# Side-chain replacements in a nanobody designed against 8-oxo-dGTP diphosphatase

The starting design was a 116-residue nanobody, modelled with its three binding loops (CDR1 to CDR3) against a largely hydrophobic face of a bacterial 8-oxo-dGTP diphosphatase. All structures and binding outcomes here are computational predictions, and none came from an assay.

Target sequence: MIDVAAGVIIHNGKILIARRKVPGFSDEMWEFPGGKIRTGETPEQCLVREIREELDMEVEVIGFIGESIYKYPNRTIRLLAYVVRWLDGEPRLKDHSAVSWVSPDALDKYEFAPADVPIVRLIVESTNILSPKKANN

Starting nanobody: QVQLVESGGGLVRTGGSLRLSCAASGSNSNLVLVKWYRQAPGLQREWIATILFEDLEKYASSVEGRFTGSRENEETVYLYLNNLEPEDTAVYYCEVPGPPSRGSYWGQGTQVTVSS

Here is the predicted structure of the unmutated complex.
Amino acid sequence: MIDVAAGVIIHNGKILIARRKVPGFSDEMWEFPGGKIRTGETPEQCLVREIREELDMEVEVIGFIGESIYKYPNRTIRLLAYVVRWLDGEPRLKDHSAVSWVSPDALDKYEFAPADVPIVRLIVESTNILSPKKANN
Amino acid sequence: QVQLVESGGGLVRTGGSLRLSCAASGSNSNLVLVKWYRQAPGLQREWIATILFEDLEKYASSVEGRFTGSRENEETVYLYLNNLEPEDTAVYYCEVPGPPSRGSYWGQGTQVTVSS
């Protein structure tokens, strides 16, 4: 099982998502920025390092929001998701082909990597809960 | 493991105000995502608000403009109820996401009663 940290970067009511450039996975799939947690590294330390390396952003990790476990044919990924505050820097496209600031209710319009889907679902369901009227129609 | 306690409910007249709190205790009790619900007698539980971190608040149309959430600190979130109407009478609950194996944490609820 491989532990991965993912950052839900929230700024002005929008969430930063990024499209992975790496061959071997779908180049069209979106993800929350992050990466593999190194030996001796906390998930928080991993996120600060990965977001700085990948996006040139300085961030503060605020708190854990959720976990996803996804089985690929040759490995299992455990994704640990955290809310992250943007402190400084501007997003740069280094390891990603695109970034986008997306409102929570629009996240389900994007095709996400399988490991990220449960975190997307958590956010969307938390911000788009149907009222009794809507649920009955 | 997180324990949630809602408080601040009571009896008020129409047009009155209350401040509800959702207080968390236990390990890793940093509140970053809090949802508020209410359940009136004979009705299903209704979502009314989501407070996500500092920047994102969503409200049900029935309470928008009257209710306001505020994250006080890592352990406490408030819900300010203003211009209360008799239809707002309900037990109010907060919910916080938990690990996949346990699901969400819920408080026991706090009663709000609005008299005409």
């Amino acid at each position: 099982m491989i532990d991965v940290a993912a950052g839900v970067i929230i700024h002005n009511g929008k969430i930063l998502i990024a499209r992975r450039k790496v061959p071997g996975f779908s180049d069209e799939m979106w993800e929350f920025p992050g990466g593999k947690i190194r030996t001796g590294e906390t998930p928080e330390q991993c996120l600060v390092r990965e977001i700085r390396e990948e996006l040139d952003m300085e961030v503060e990790v605020i708190g854990f929001i959720g976990e996803s476990i996804y089985k690929y044919p040759n490995r299992t990924i455990r994704l640990l998701a955290y809310v992250v505050r943007w402190l400084d820097g501007e997003p740069r496209l280094k390891d990603h082909s695109a970034v986008s600031w997306v409102s929570p209710d629009a996240l389900d319009k994007y095709e996400f990597a399988p490991a990220d889907v449960p975190i997307v679902r958590l956010i969307v369901e938390s911000t788009n809960i149907l009222s009794p009227k809507k649920a009955n129609n | 493991q997180v324990q949630l306690v809602e408080s601040g409910g009571g009896l008020v007249r129409t047009g009155g105000s209350l401040r509800l709190s959702c207080a968390a205790s236990g390990s890793n009790s940093n509140l970053v995502l809090v949802k508020w619900y209410r359940q009136a007698p004979g009705l299903q539980r209704e979502w009314i608000a989501t407070i996500l971190f500092e920047d994102l608040e969503k409200y049900a149309s029935s309470v928008e403009g009257r209710f306001t959430g505020s994250r006080e600190n890592e352990e406490t979130v408030y819900l300010y109820l203003n211009n209360l109407e008799p239809e707002d009478t309900a037990v109010y609950y907060c919910e916080v996401p938990g690990p996949p194996s346990r699901g969400s944490y819920w408080g026991q609820g706090t009663q709000v009663t609005v008299s005409s």

Residues are numbered sequentially along each chain, without an antibody numbering scheme. Binder V32, L52 and F53 covered a patch of target strands that included I10, I62, I65 and V83, and binder E54 formed a salt bridge with target R85. Binder L33 and P97 met L122 in a target helix, while framework residue W47 touched target I129 in the loop beyond.

Variant 1. F53W, in CDR2, gave a poorer predicted binder than the starting design. The phenylalanine had rested against target I10, I62, V83 and R85. The larger tryptophan may have fitted that space badly, but the complex could not be modelled reliably enough to tell.

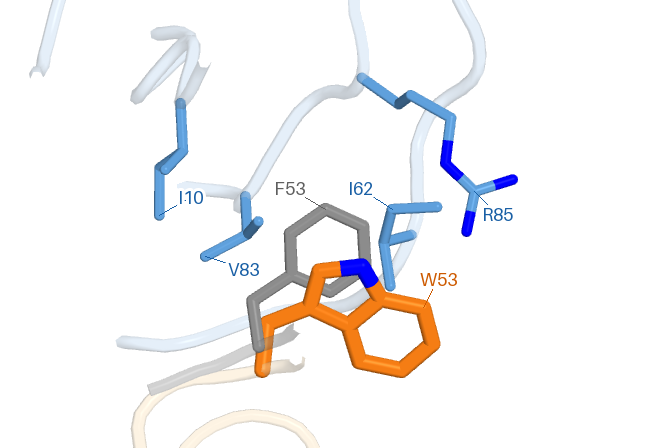
F53W is shown near target I10, I62, V83 and R85, with the old side chain gray, the new one orange and target residues blue. In every panel, a dashed line is a polar contact in that particular model; the description keeps to bonds found in a majority of the models.

Variant 2. L52Y in CDR2 and P100K in CDR3 were together predicted to be very harmful. The leucine had touched target I10, and the proline target E67. Lysine might have paired with that glutamate, but no dependable binding arrangement emerged, and the effects of the two replacements could not be separated here.

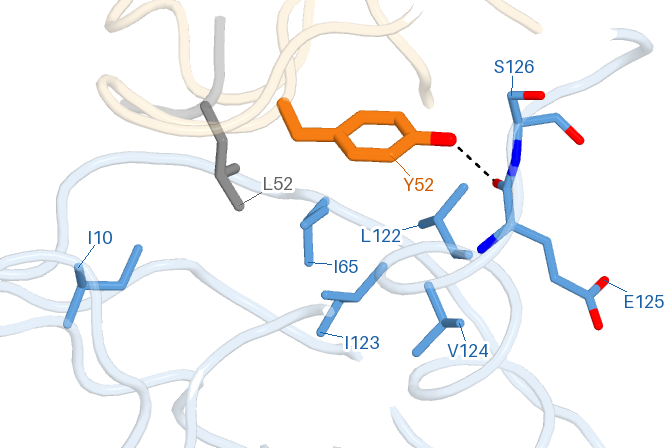
L52Y is shown with target I10, I65 and L122 to S126.

Variant 3. With L33G in CDR1 and L52W in CDR2, the nanobody was predicted to bind much more weakly. Binder L33 had spanned target I65, L122 and S126. Glycine removed that side chain while tryptophan added bulk where leucine had met target I10. Either could have spoiled the fit, and the binder's placement was uncertain.

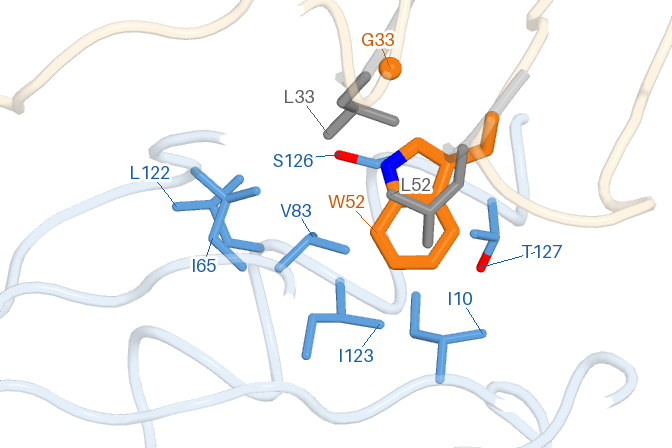
L33G and L52W are shown with target residues including I10, I65, L122 and S126.

Variant 4. L52Y alone was predicted to be harmful. No trustworthy complex was obtained, though a rigid, polar-tipped ring may suit target I10 less well than leucine. The loss was smaller than in variant 2, suggesting that P100K had added harm there.

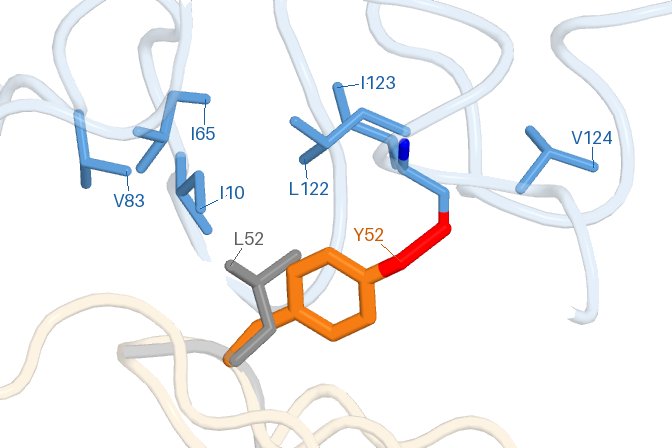
L52Y is shown with target residues including I10, I65 and V83.

Variant 5. F53R made the design a poorer predicted binder. Its new contacts could not be established, but it plausibly suffered from bringing a positive charge close to target R85 and removing a ring from the nonpolar surface of target I10, I62 and V83.

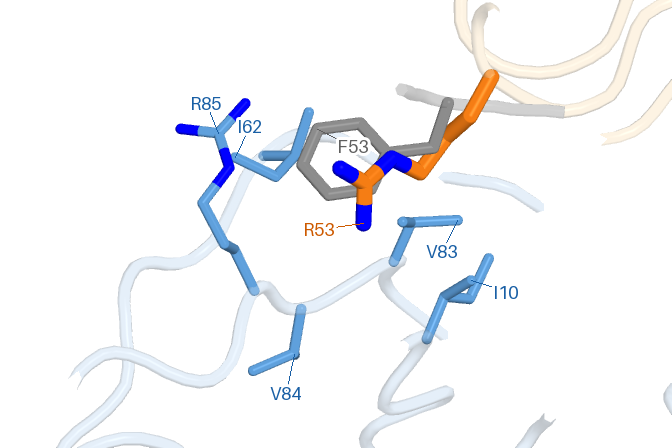
F53R is shown with target I10, I62, V83, V84 and R85.

Variant 6. E54Y, in CDR2, was predicted to weaken binding. Neutral tyrosine could not reproduce the glutamate's salt bridge with target R85. That may have mattered in this design, although the modelled complex was too uncertain to confirm it.

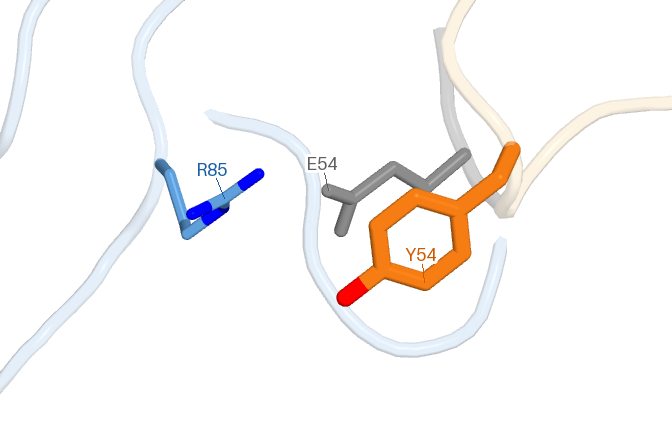
E54Y is shown beside target R85.

Variant 7. L52V was also predicted to be harmful, and left the binder without a reliable placement. The shorter valine may have fallen short of target I10. Since larger rings had also fared poorly, the position appeared to need leucine's size and shape. The starting design remained the best so far.

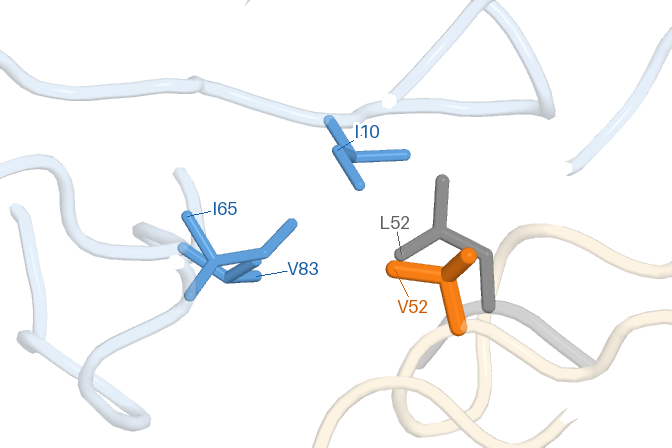
L52V is shown with target I10, I65 and V83.

Variant 8. P99G, in CDR3, produced a much better predicted binder and was carried forward. The proline had made no consistent contact, and glycine only grazed target F64, so the benefit probably came from freeing the loop's backbone. The nanobody settled differently: its K35 reached target L122, hydrogen-bonding to the backbone, and its W47 met target S126. Binder L33 lost contact with both of those target residues.

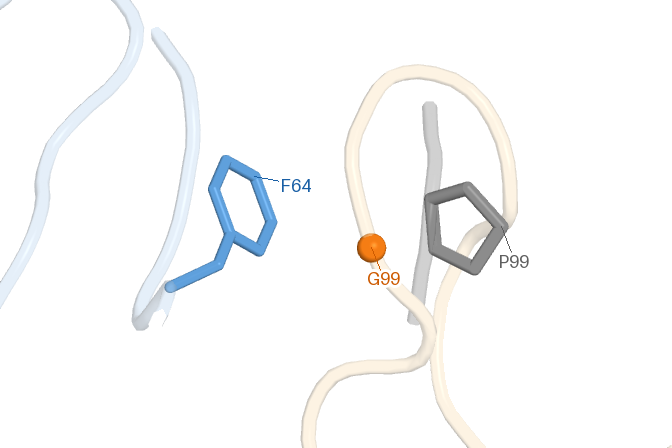
P99G is shown near target F64, with the old binder superimposed on the new pose.

Variant 9. S101W and S104D, both in CDR3, were predicted to bind more weakly than the best design so far. Binder S101 had hydrogen-bonded to target E67 and R78, whereas tryptophan lay against target R78 and L80 without those bonds. Binder position 104 made no lasting contact either way. The nanobody moved, and its W47 left target S126. The lost hydrogen bonds offered a possible explanation, but neither replacement was tried alone.

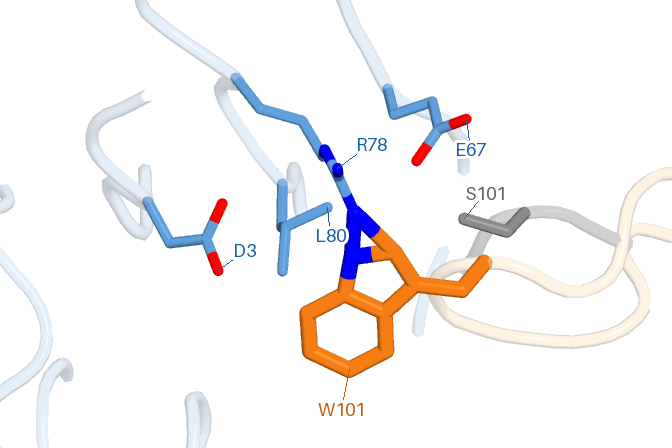
S101W is shown with target D3, E67, R78 and L80.

Variant 10. N30R in CDR1 and L56Y in CDR2 were predicted to be helpful, and both were kept. Asparagine had only brushed target I62, whereas arginine lay against it and hydrogen-bonded to its backbone. Tyrosine gave up the leucine's contacts with target I10, G13 and I15, retained target P104 and hydrogen-bonded to target D105. As the binder repositioned, framework Y37 and Q44 reached target I129 and L130. Any of these gains may have contributed. The salt bridge from binder E54 to target R85 disappeared, so it seemed dispensable in this arrangement.

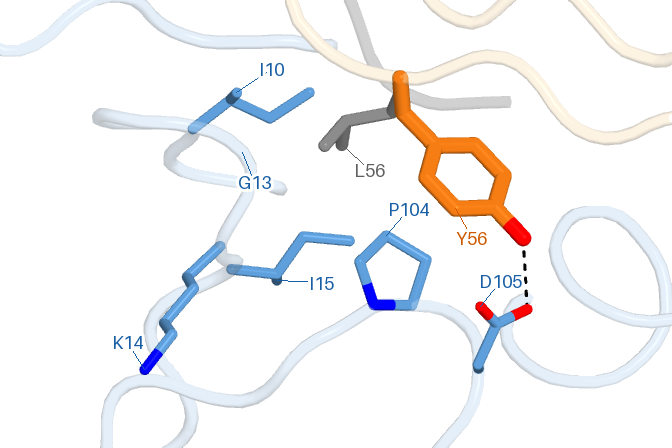
L56Y is shown with target I10, G13, K14, I15, P104 and D105.

Variant 11. S29F, in CDR1, was predicted to be harmless but no better, and was not kept. Neither side chain engaged the target consistently. Binder E54 regained its salt bridge while other contacts lapsed, including the hydrogen bond from binder S101 to target R78.

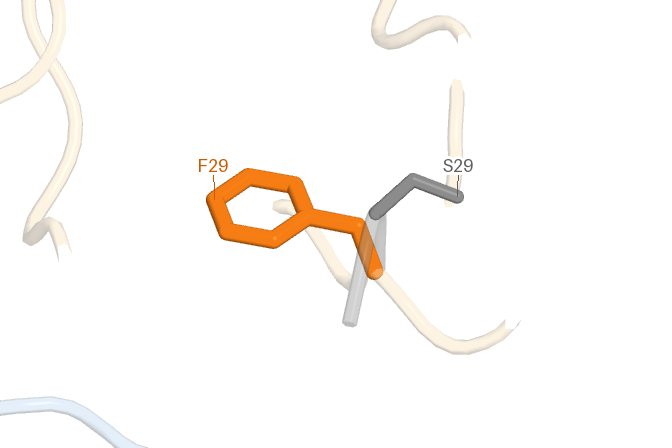
S29F is shown with no target residue close enough to be drawn.

Variant 12. With R30Y and F53Y, the nanobody was predicted to bind more tightly and became the best design so far. Binder Y30 stayed against target I62 but lost the arginine's backbone hydrogen bond. Binder Y53 preserved the contacts with target I62 and V83 and added a hydrogen bond to target R85. Aromatic rings probably suited this nonpolar patch, though the share of each replacement was unknown.

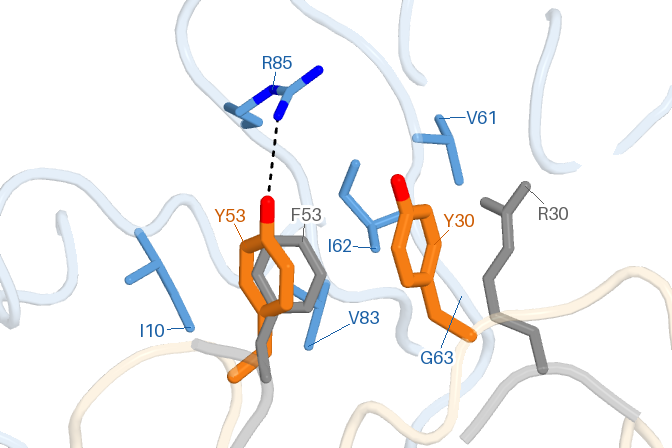
R30Y and F53Y are shown with target residues including I62, V83 and R85.

Variant 13. V32I in CDR1 and Y53L in CDR2 gave a much poorer predicted binder. Isoleucine kept target G63 and V83 but lost target I62. Leucine still touched target I62 and V83 but could not hydrogen-bond to target R85. The binder was displaced, its Y30 leaving target I62 and its K35 losing the bond to target L122. Hydrophobicity alone thus appeared insufficient at one or both positions.

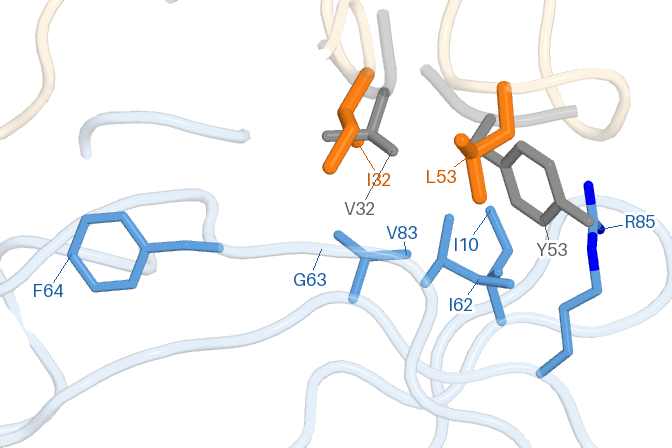
V32I and Y53L are shown with target residues including I62, G63, V83 and R85.

Variant 14. Y105S, in CDR3, was predicted to be helpful and was carried forward. Tyrosine had touched A135 near the target's C-terminus, while serine made no persistent contact. Elsewhere, binder G98 gained a backbone-to-backbone hydrogen bond with target E67, and binder L33 and L52 reached target L122 and P104, respectively. Some contacts lapsed, including binder P97 with target I65. Removing the ring may have let CDR3 sit better against the target strand.

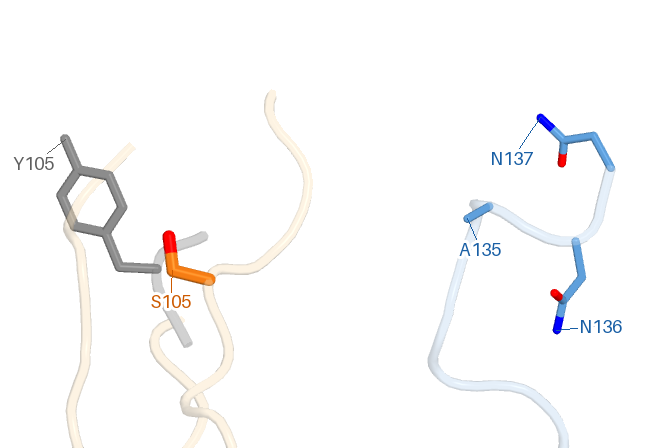
Y105S is shown with target A135, N136 and N137.

Variant 15. V32L was predicted to weaken binding greatly. Valine had contacted target I62, G63, I65 and V83, and leucine, like isoleucine before it, lost I62. Binder L33 also left target I65, and framework R45 lost its backbone hydrogen bond with target I129. This single replacement suggested that the site had little room for anything larger than valine.

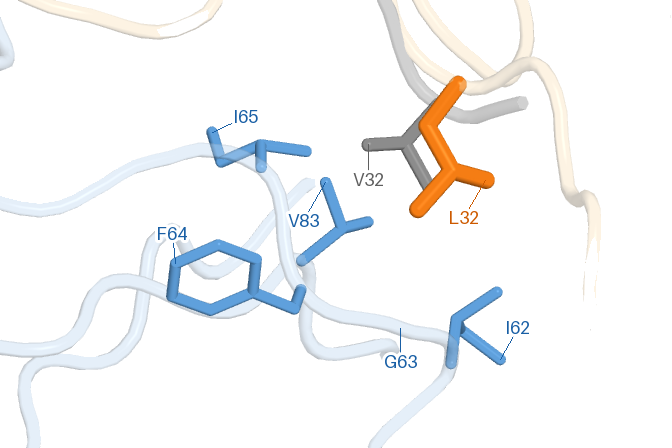
V32L is shown with target I62 to I65 and V83.

Variant 16. Y53F in CDR2 and R102S in CDR3 were together predicted to be very harmful. Phenylalanine still covered target I62 and V83 and also touched R85. Arginine had lain against target F64 and formed a salt bridge with target E67, which serine scarcely reached, and binder G98 lost its bond to E67 too. Tyrosine's hydrogen bond to target R85 was already absent from the best design so far, making the lost arginine the likelier, though unproven, cause.

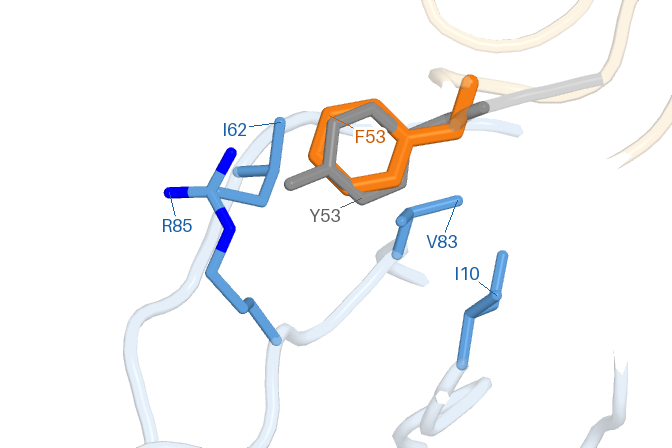
Y53F is shown with target I10, I62, V83 and R85.

Variant 17. P100E, in CDR3, yielded a poorer predicted binder. Glutamate kept the proline's contact with target P118 and added a salt bridge to target R121. However, the nanobody shifted, and its K35 lost hydrogen bonds to the backbone of target L122 and E125. Proline may have maintained a loop shape worth more than the new charge pair.

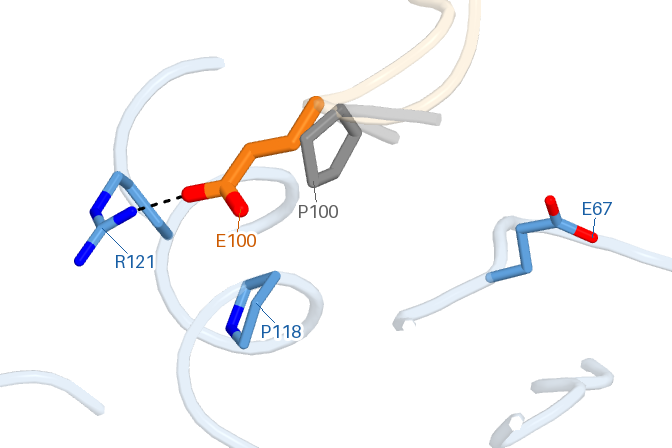
P100E is shown with target E67, P118 and R121.

Variant 18. V32R in CDR1 and S101Y in CDR3 were predicted to bind far more weakly. Arginine left target G63, I65 and V83 and paired with target E60. Tyrosine exchanged the serine's contacts with target E67 and I69 for target D3, I37, P43 and L80. The nanobody adopted a different orientation altogether, perhaps because one or both large side chains could not fit the previous one.

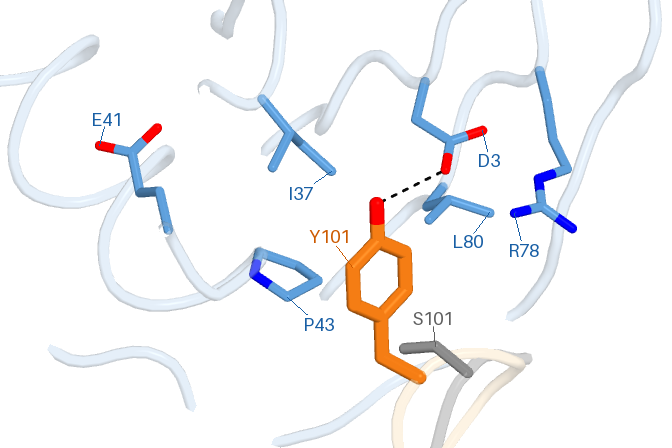
S101Y is shown with target D3, I37, E41, P43, R78 and L80, with the old binder superimposed on the new pose.

The best design overall was variant 14, which differed from the start by N30Y, F53Y, L56Y, P99G and Y105S. It was a much better predicted binder than the starting design, and its interface was modelled with confidence.

Final nanobody: QVQLVESGGGLVRTGGSLRLSCAASGSNSYLVLVKWYRQAPGLQREWIATILYEDYEKYASSVEGRFTGSRENEETVYLYLNNLEPEDTAVYYCEVPGGPSRGSSWGQGTQVTVSS

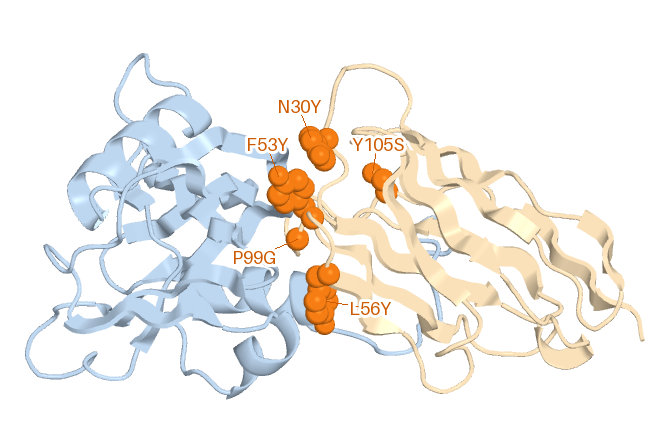
The final complex is shown with the target pale blue, the binder pale orange and the side chains that differ from the start as orange spheres.

The predictions favored a close nonpolar fit over target I10, I62, I65 and V83, using a compact valine at binder position 32, leucines at 33 and 52, and tyrosines at 30 and 53. Around that core, the preferred design placed binder Y56 at target P104 and D105, binder K35 at the backbone of target L122 and E125, and framework Y37, R45 and W106 against target I129.

In CDR3, the predictions favored flexible glycine at 99, proline at 100 and a small residue at 105, with the G98 backbone, a small polar S101 and a positive R102 all engaging target E67. They disfavored enlarging binder position 32, resizing 52, putting tryptophan or arginine at 53 and, less certainly, adding bulk at 101 or shortening 102. New salt bridges were not predicted to pay off when they came with a displaced binder.